The target is a STAS domain-containing protein from Pseudonocardia. Its binding site is a largely hydrophobic surface formed by β-strands and the loops beside them, with several charged side chains among the nonpolar ones.

Target sequence: MTTLSLVGARHARGDDGVGHTAAVRLVRLRGEIDAFSAPFLRDDLRREVEARPALVAVDLSDLEFMGVAGLNVLIEVRQLADERGTALMLVGSPSPPVERLLGLIGWTVVDEPVRSSRGDHRRTP

Starting minibinder, 65 residues: PPELPEEEERRPGYQRLLRALMRLGTPEELARRFLYELYRARSRRSSPEAFFRRVARRVERAAAR

All structures here are computed, and every statement about binding rests on the predicted quality of the interface, untested by experiment.

In the starting model, binder Leu21 in helix 2 and Phe34 in helix 3 rest against target Val24. Further along helix 3, Glu37 forms a salt bridge with target Arg28, and Ala41 makes a backbone hydrogen bond with target Gly92. Helix 4 lies across target Ala54, Leu55, Met89 and Val91. All mutations are in the binder, and each variant is compared with the parent sequence, meaning the best design up to that point.

The first variant carries L30Y, in helix 3, where the leucine only grazes target Leu6 and Val7. The mutation is predicted to weaken binding. The variant cannot be placed reliably on the target, so its contacts are unknown, but a bulky aromatic ring may fit poorly at this edge of the site.

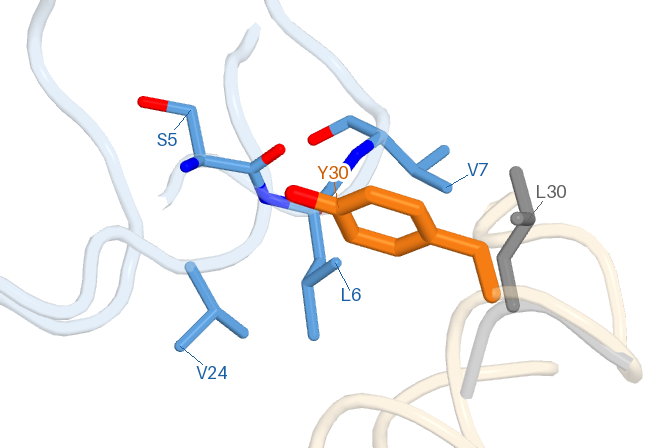
L30Y overlaid on the parent pose, with the old side chain in gray, the new one in orange, and target Leu6, Val7 and Val24 in blue. The close-ups each come from a single predicted structure, whose polar contacts are dashed; the text goes by what most predictions agree on, which may be fewer bonds.

A62M lengthens a helix 4 residue whose methyl group sits against target Ala54. Predicted binding weakens, and no dependable complex emerges. An alanine facing an alanine lets the backbones approach closely, which probably leaves little room for methionine.

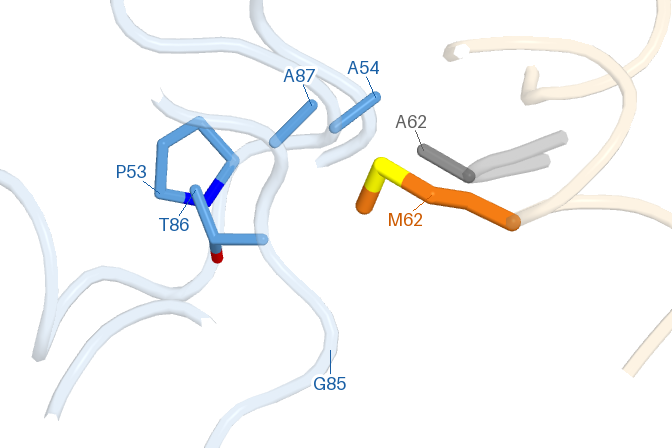
A62M beside target Pro53, Ala54 and Ala87.

T26W + S46N alters two binder loops. Thr26 lightly touches target Ala23, while Ser46 brushes target Val110, Asp111 and Glu112. Together the mutations are predicted to weaken binding greatly, and the binder's position becomes uncertain. The large indole ring is a plausible cause, although its effect cannot be separated from that of the asparagine.

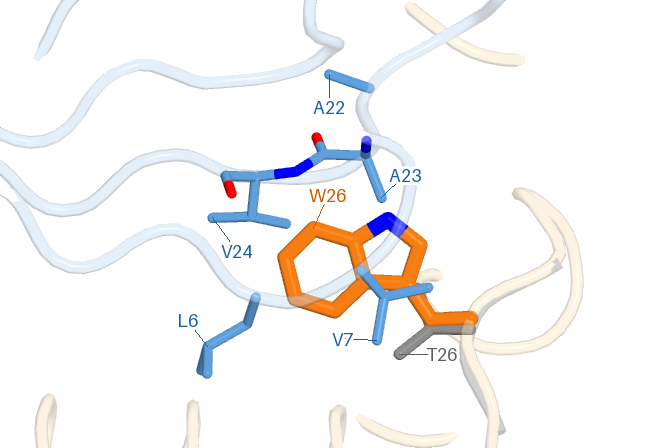
T26W overlaid on the parent pose, near target Ala22, Ala23 and Val24.

In L24D + E37F, the helix 2 leucine being replaced lies at the fringe of target Ala23 and Ala54, and the helix 3 glutamate contacts target Leu4 and pairs with target Arg28. Binding is predicted to be much weaker, with no trustworthy arrangement of the chains. Either mutation could be responsible, since one brings a charge to a nonpolar patch and the other removes a salt bridge.

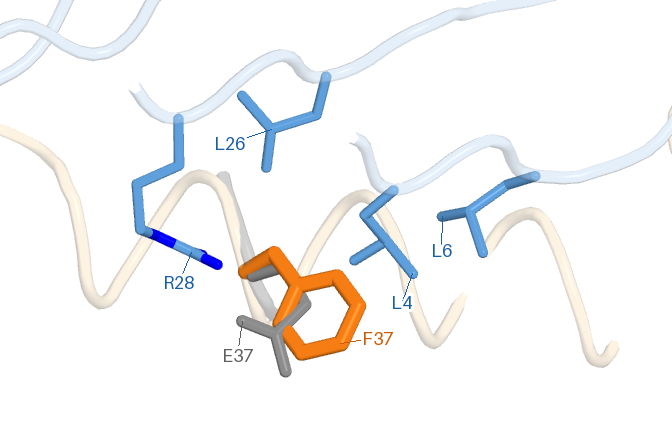
E37F overlaid on the parent pose, with target Leu4, Leu26 and Arg28.

T26Y changes only the loop threonine that skims target Ala23. It is predicted to weaken binding, and the model settles on no clear pose. Because the threonine offers so little contact, its value may lie in shaping the turn between helices 2 and 3.

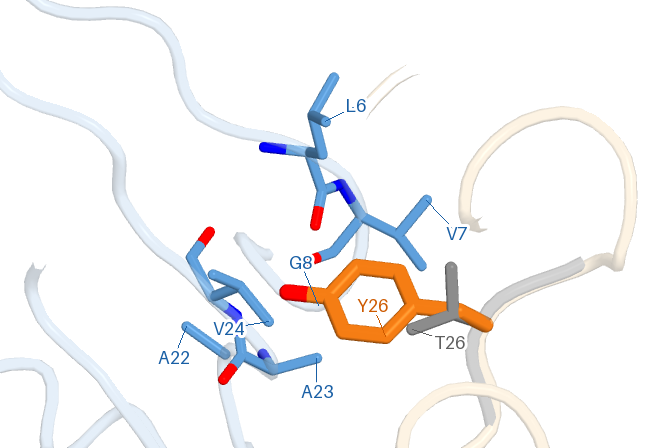
T26Y overlaid on the parent pose, near target Val7, Ala23 and Val24.

F51M replaces a helix 4 ring that lies against target Val91 and Val110. The predicted result is weaker binding, without a reliable docking geometry. Methionine is also hydrophobic, so the loss suggests that the broad, rigid shape of phenylalanine matters here.

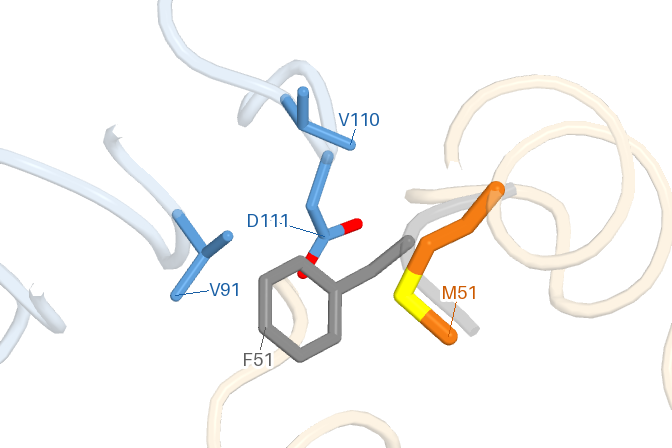
F51M with target Val91, Val110 and Asp111.

One helical turn along, V55Y substitutes for a valine in contact with target Met89. Predicted binding falls sharply, and the new contacts cannot be assigned with confidence. This position is in the middle of the binding face of helix 4, where a tyrosine would probably hold the helix away from the strands.

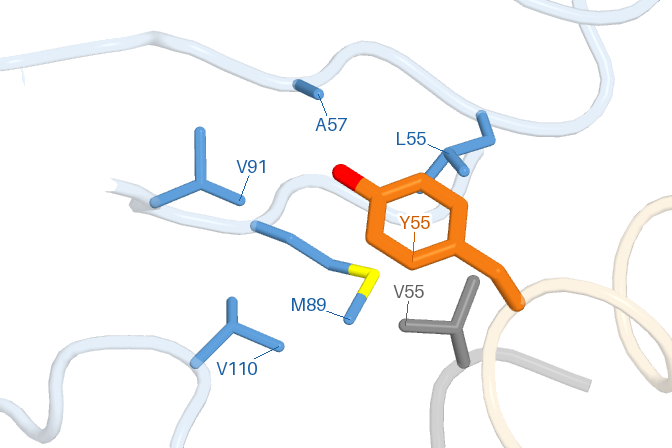
V55Y among target Leu55, Ala57, Met89 and Val91.

F34L exchanges the helix 3 phenylalanine that meets target Leu6 and Val24 for an aliphatic residue. This is predicted to strengthen binding. Leu34 keeps the contact with target Val24 but gives up Leu6, the binder shifts, and its Phe51 no longer packs against target Val110. The gain is not explained by added contacts, though the smaller side chain may let the helices settle more comfortably. The F34L variant becomes the parent sequence.

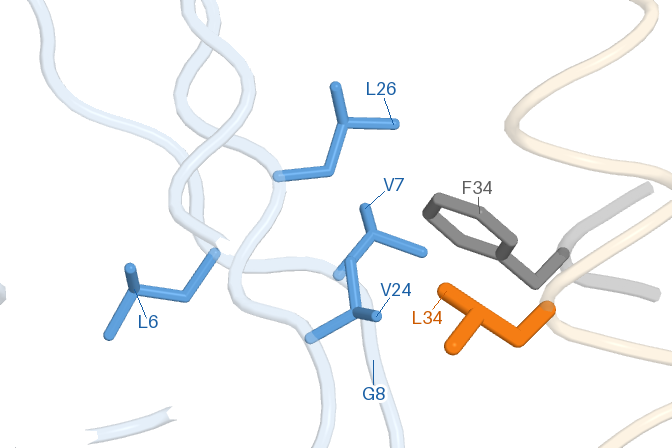
F34L with target Leu6, Val24 and Leu26.

T26I + R42L makes two loop positions more hydrophobic. In the new parent, Thr26 has only glancing contact with target Ala9 and Ala23, as does Arg42 with target Gly92 and Ser93. The pair is predicted to weaken binding severely and yields no credible complex. Such marginal contacts hardly account for the loss, and either mutation might instead disturb its own loop.

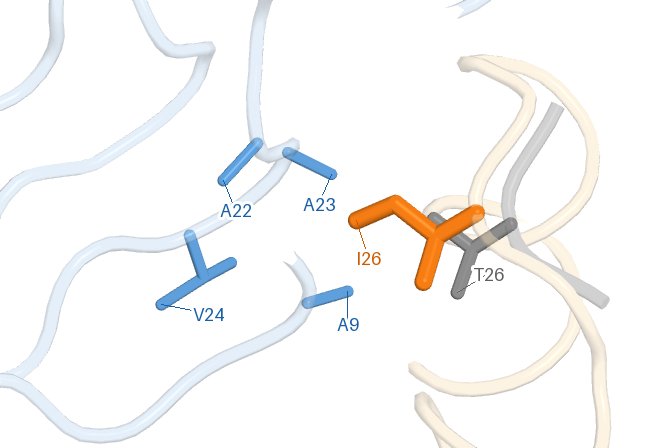
T26I overlaid on the parent pose, near target Ala9, Ala23 and Val24.

S47Y affects the loop before helix 4, where the serine just reaches target Glu112. A large loss of binding is predicted. The tyrosine finds no consistent partner, although binder Arg54 gains packing against target Val110. The contacts leave the result unexplained, but serine often stabilizes the start of a helix, and tyrosine may be unable to fill that role.

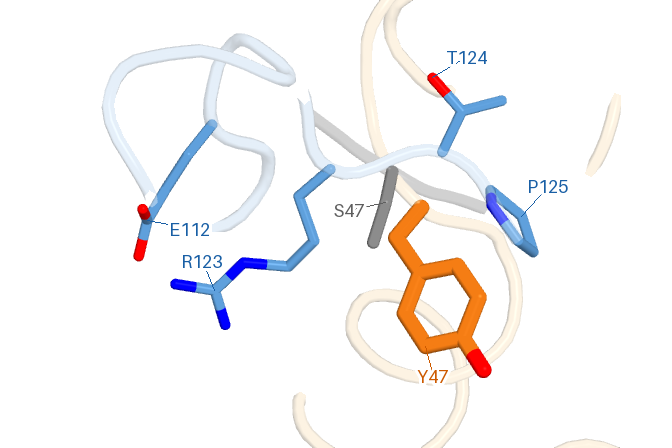
S47Y with target Glu112, Arg123 and Pro125.

L30E puts a carboxylate in place of the helix 3 leucine, which now makes only faint contact with target Ala9. The mutation is predicted to strengthen binding. Glu30 lies just within reach of target His11, too loosely for that contact alone to explain the gain. Taken with L30Y, the result suggests that this rim position suits a flexible polar group better than a leucine or a ring. L30E joins F34L in the parent sequence.

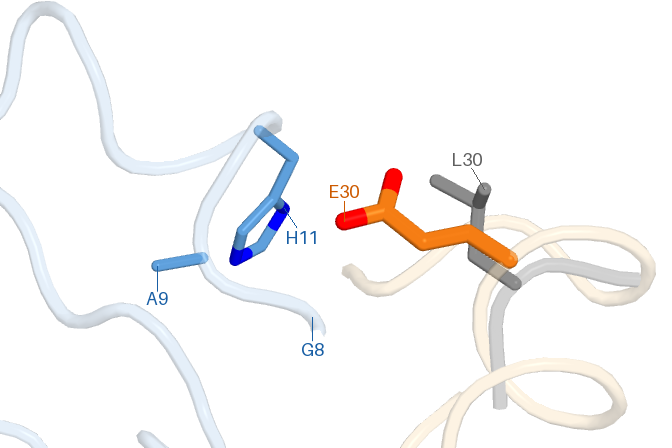
L30E near target Gly8, Ala9 and His11.

R54Y replaces a helix 4 arginine that lies along target Met89 and Val110. Binding is predicted to weaken. Tyrosine packs against the same residues, so the contacts offer no clear reason. One possibility is the loss of positive charge near target Asp111 and Glu112, and another is an awkward fit for the rigid ring.

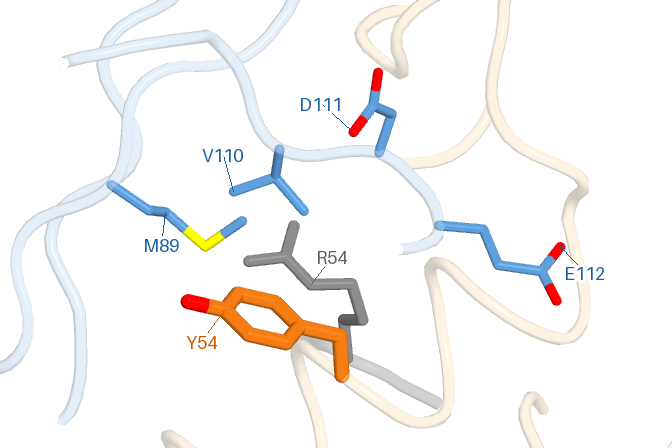
R54Y with target Met89, Val110, Asp111 and Glu112.

At the binder's C-terminus, R65Q changes an arginine that rests on target Gly85. The variant is expected to bind more weakly. Glutamine scarcely reaches that glycine, and a new salt bridge between binder Arg54 and target Asp111 does not make up the difference. The length or charge of arginine therefore seems useful at the end of the chain.

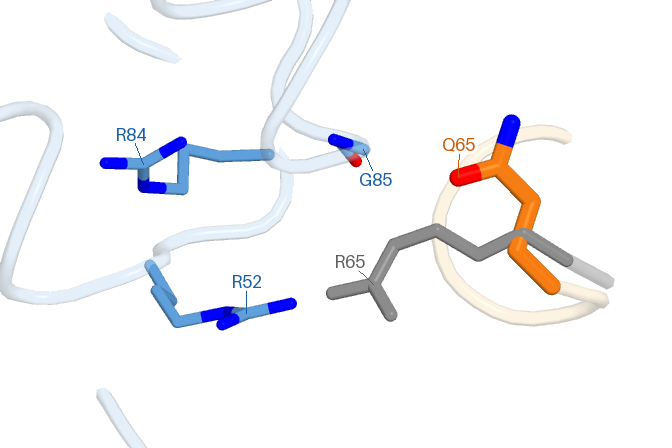
R65Q near target Arg52, Arg84 and Gly85.

F51Q substitutes an amide for the helix 4 ring that still covers target Val91. It is predicted to weaken binding drastically, leaving the pose unresolved. Although F51M arises from a different parent, the two variants support one reading: losing the ring is costly, and losing hydrophobic character as well is costlier.

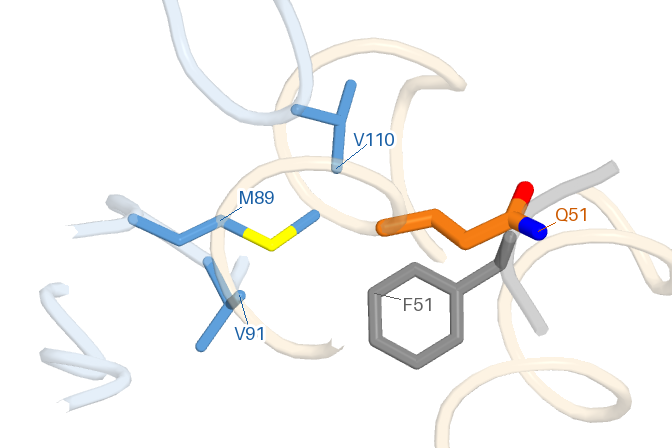
F51Q overlaid on the parent pose, with target Met89, Val91 and Val110.

L21M + R54K combines mutations in helices 2 and 4. In the parent, Leu21 only brushes target Ala23 and Val24, while Arg54 packs against target Met89 and Val110. The combination is predicted to strengthen binding. Met21 now nestles against target Ala23 and Val24, whereas Lys54 makes light contact with target Val110 and Glu112. Elsewhere, binder Glu30 gains a hydrogen bond to target His20, Ala41 gains packing against target Asp59, and Arg65 loses its packing against target Gly85. The longer reach of methionine is an attractive explanation, but neither mutation is examined alone. Both enter the parent sequence.

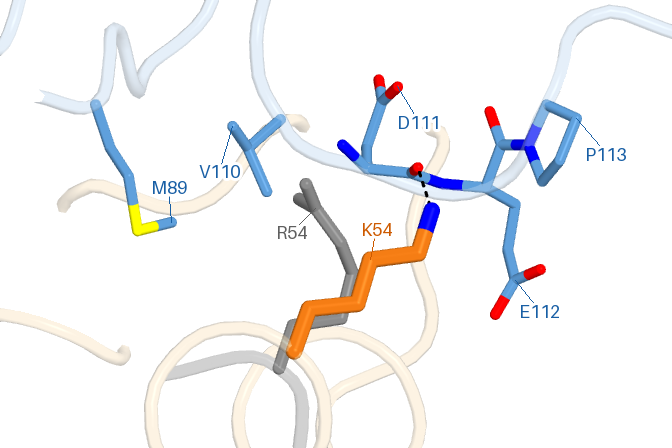
R54K with target Met89, Val110 and Glu112.

K54A trims that lysine, with its loose contacts to target Val110 and Glu112, to a methyl group. Predicted binding is essentially unchanged. Ala54 still grazes target Val110, and binder Ser46 gains a hydrogen bond to the backbone of target Glu112. A positive charge at position 54 thus appears dispensable, which makes ring bulk the likelier difficulty in R54Y. The parent keeps Lys54.

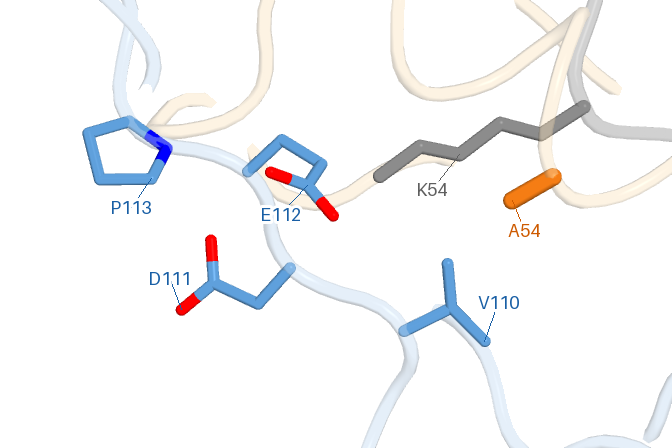
K54A near target Val110, Asp111 and Glu112.

A41K enlarges a helix 3 alanine that sits against target Leu26 and Asp59 and shares a backbone hydrogen bond with target Gly92. It is predicted to weaken binding greatly. Lysine retains the hydrogen bond and the Asp59 contact but loses target Leu26. Binder Glu30 also loses its bond to target His20, while Arg65 returns to target Gly85. No salt bridge forms with the nearby aspartate, and the long side chain probably nudges the helix out of place.

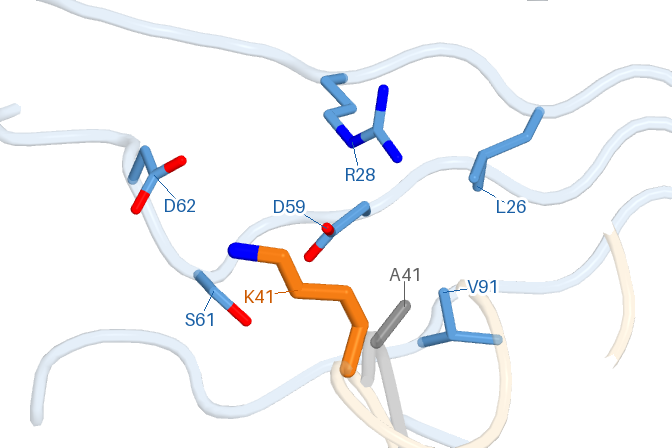
A41K among target Leu26, Arg28, Asp59 and Val91.

T26Y is now made in the current parent, where the threonine again has slight contact with target Ala23. The prediction is for much weaker binding. Tyr26 packs against target Ala23 and hydrogen-bonds to the backbone of Ala23 and Val24. However, binder Met21 loses its packing with target Ala23, Glu30 its bond to target His20, and Ala41 its packing with target Asp59. The ring appears to win local contacts at the expense of the wider interface.

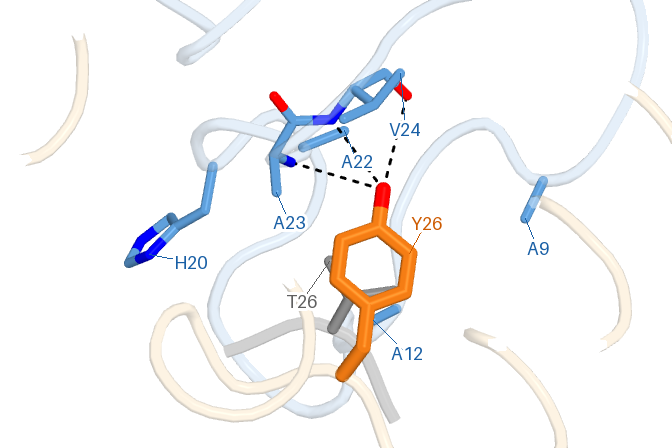
T26Y with target His20, Ala23 and Val24.

V59N places a polar residue of similar size where a helix 4 valine meets target Leu55. Predicted binding drops steeply, and no well-defined complex results. Burying an amide against leucine would strip away its water without supplying a hydrogen-bond partner, which is the likely penalty.

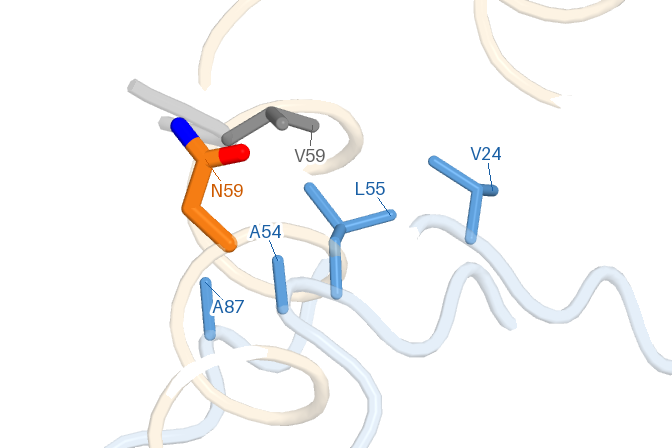
V59N overlaid on the parent pose, with target Val24, Ala54, Leu55 and Ala87.

The best design of the series carries L21M + L30E + F34L + R54K. Its interface is modelled with confidence, and it is predicted to bind far more strongly than the starting sequence.

Final sequence: PPELPEEEERRPGYQRLLRAMMRLGTPEEEARRLLYELYRARSRRSSPEAFFRKVARRVERAAAR

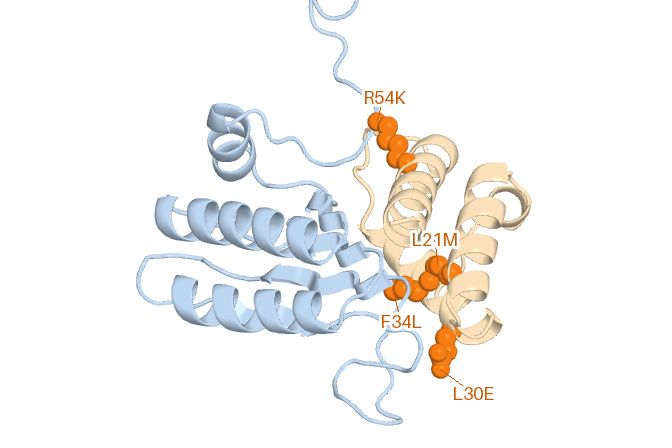
The final complex, with the target in pale blue, the binder in pale orange, and side chains that differ from the start as orange spheres.

Against this target, the predictions favor a hydrophobic binding face whose side chains are closely matched to the space available. Binder Met21, Leu24, Leu34 and Leu38 cover the patch formed by target Ala23, Val24 and Leu26, with leucine preferred to phenylalanine at position 34. Helix 4 does best with an aromatic Phe51 on target Val91 and compact valines at positions 55 and 59 on target Met89 and Leu55, while its Arg58 lies across target Ala87 and Met89. Alanine is favored at the points of close approach: position 41, whose backbone bonds to target Gly92, and position 62, opposite target Ala54.

Around this core, the preferred model pairs binder Glu30 with target His20, Glu37 with target Arg28, and Arg65 with target Asp82. Binder position 54 accepts lysine or alanine about equally, and loop positions 26 and 47 fare best with their small hydroxyl-bearing residues. The predictions argue against aromatic rings at binder positions 26, 30, 47, 54 and 55, long side chains at 41 and 62, and polar amides at 51 and 59.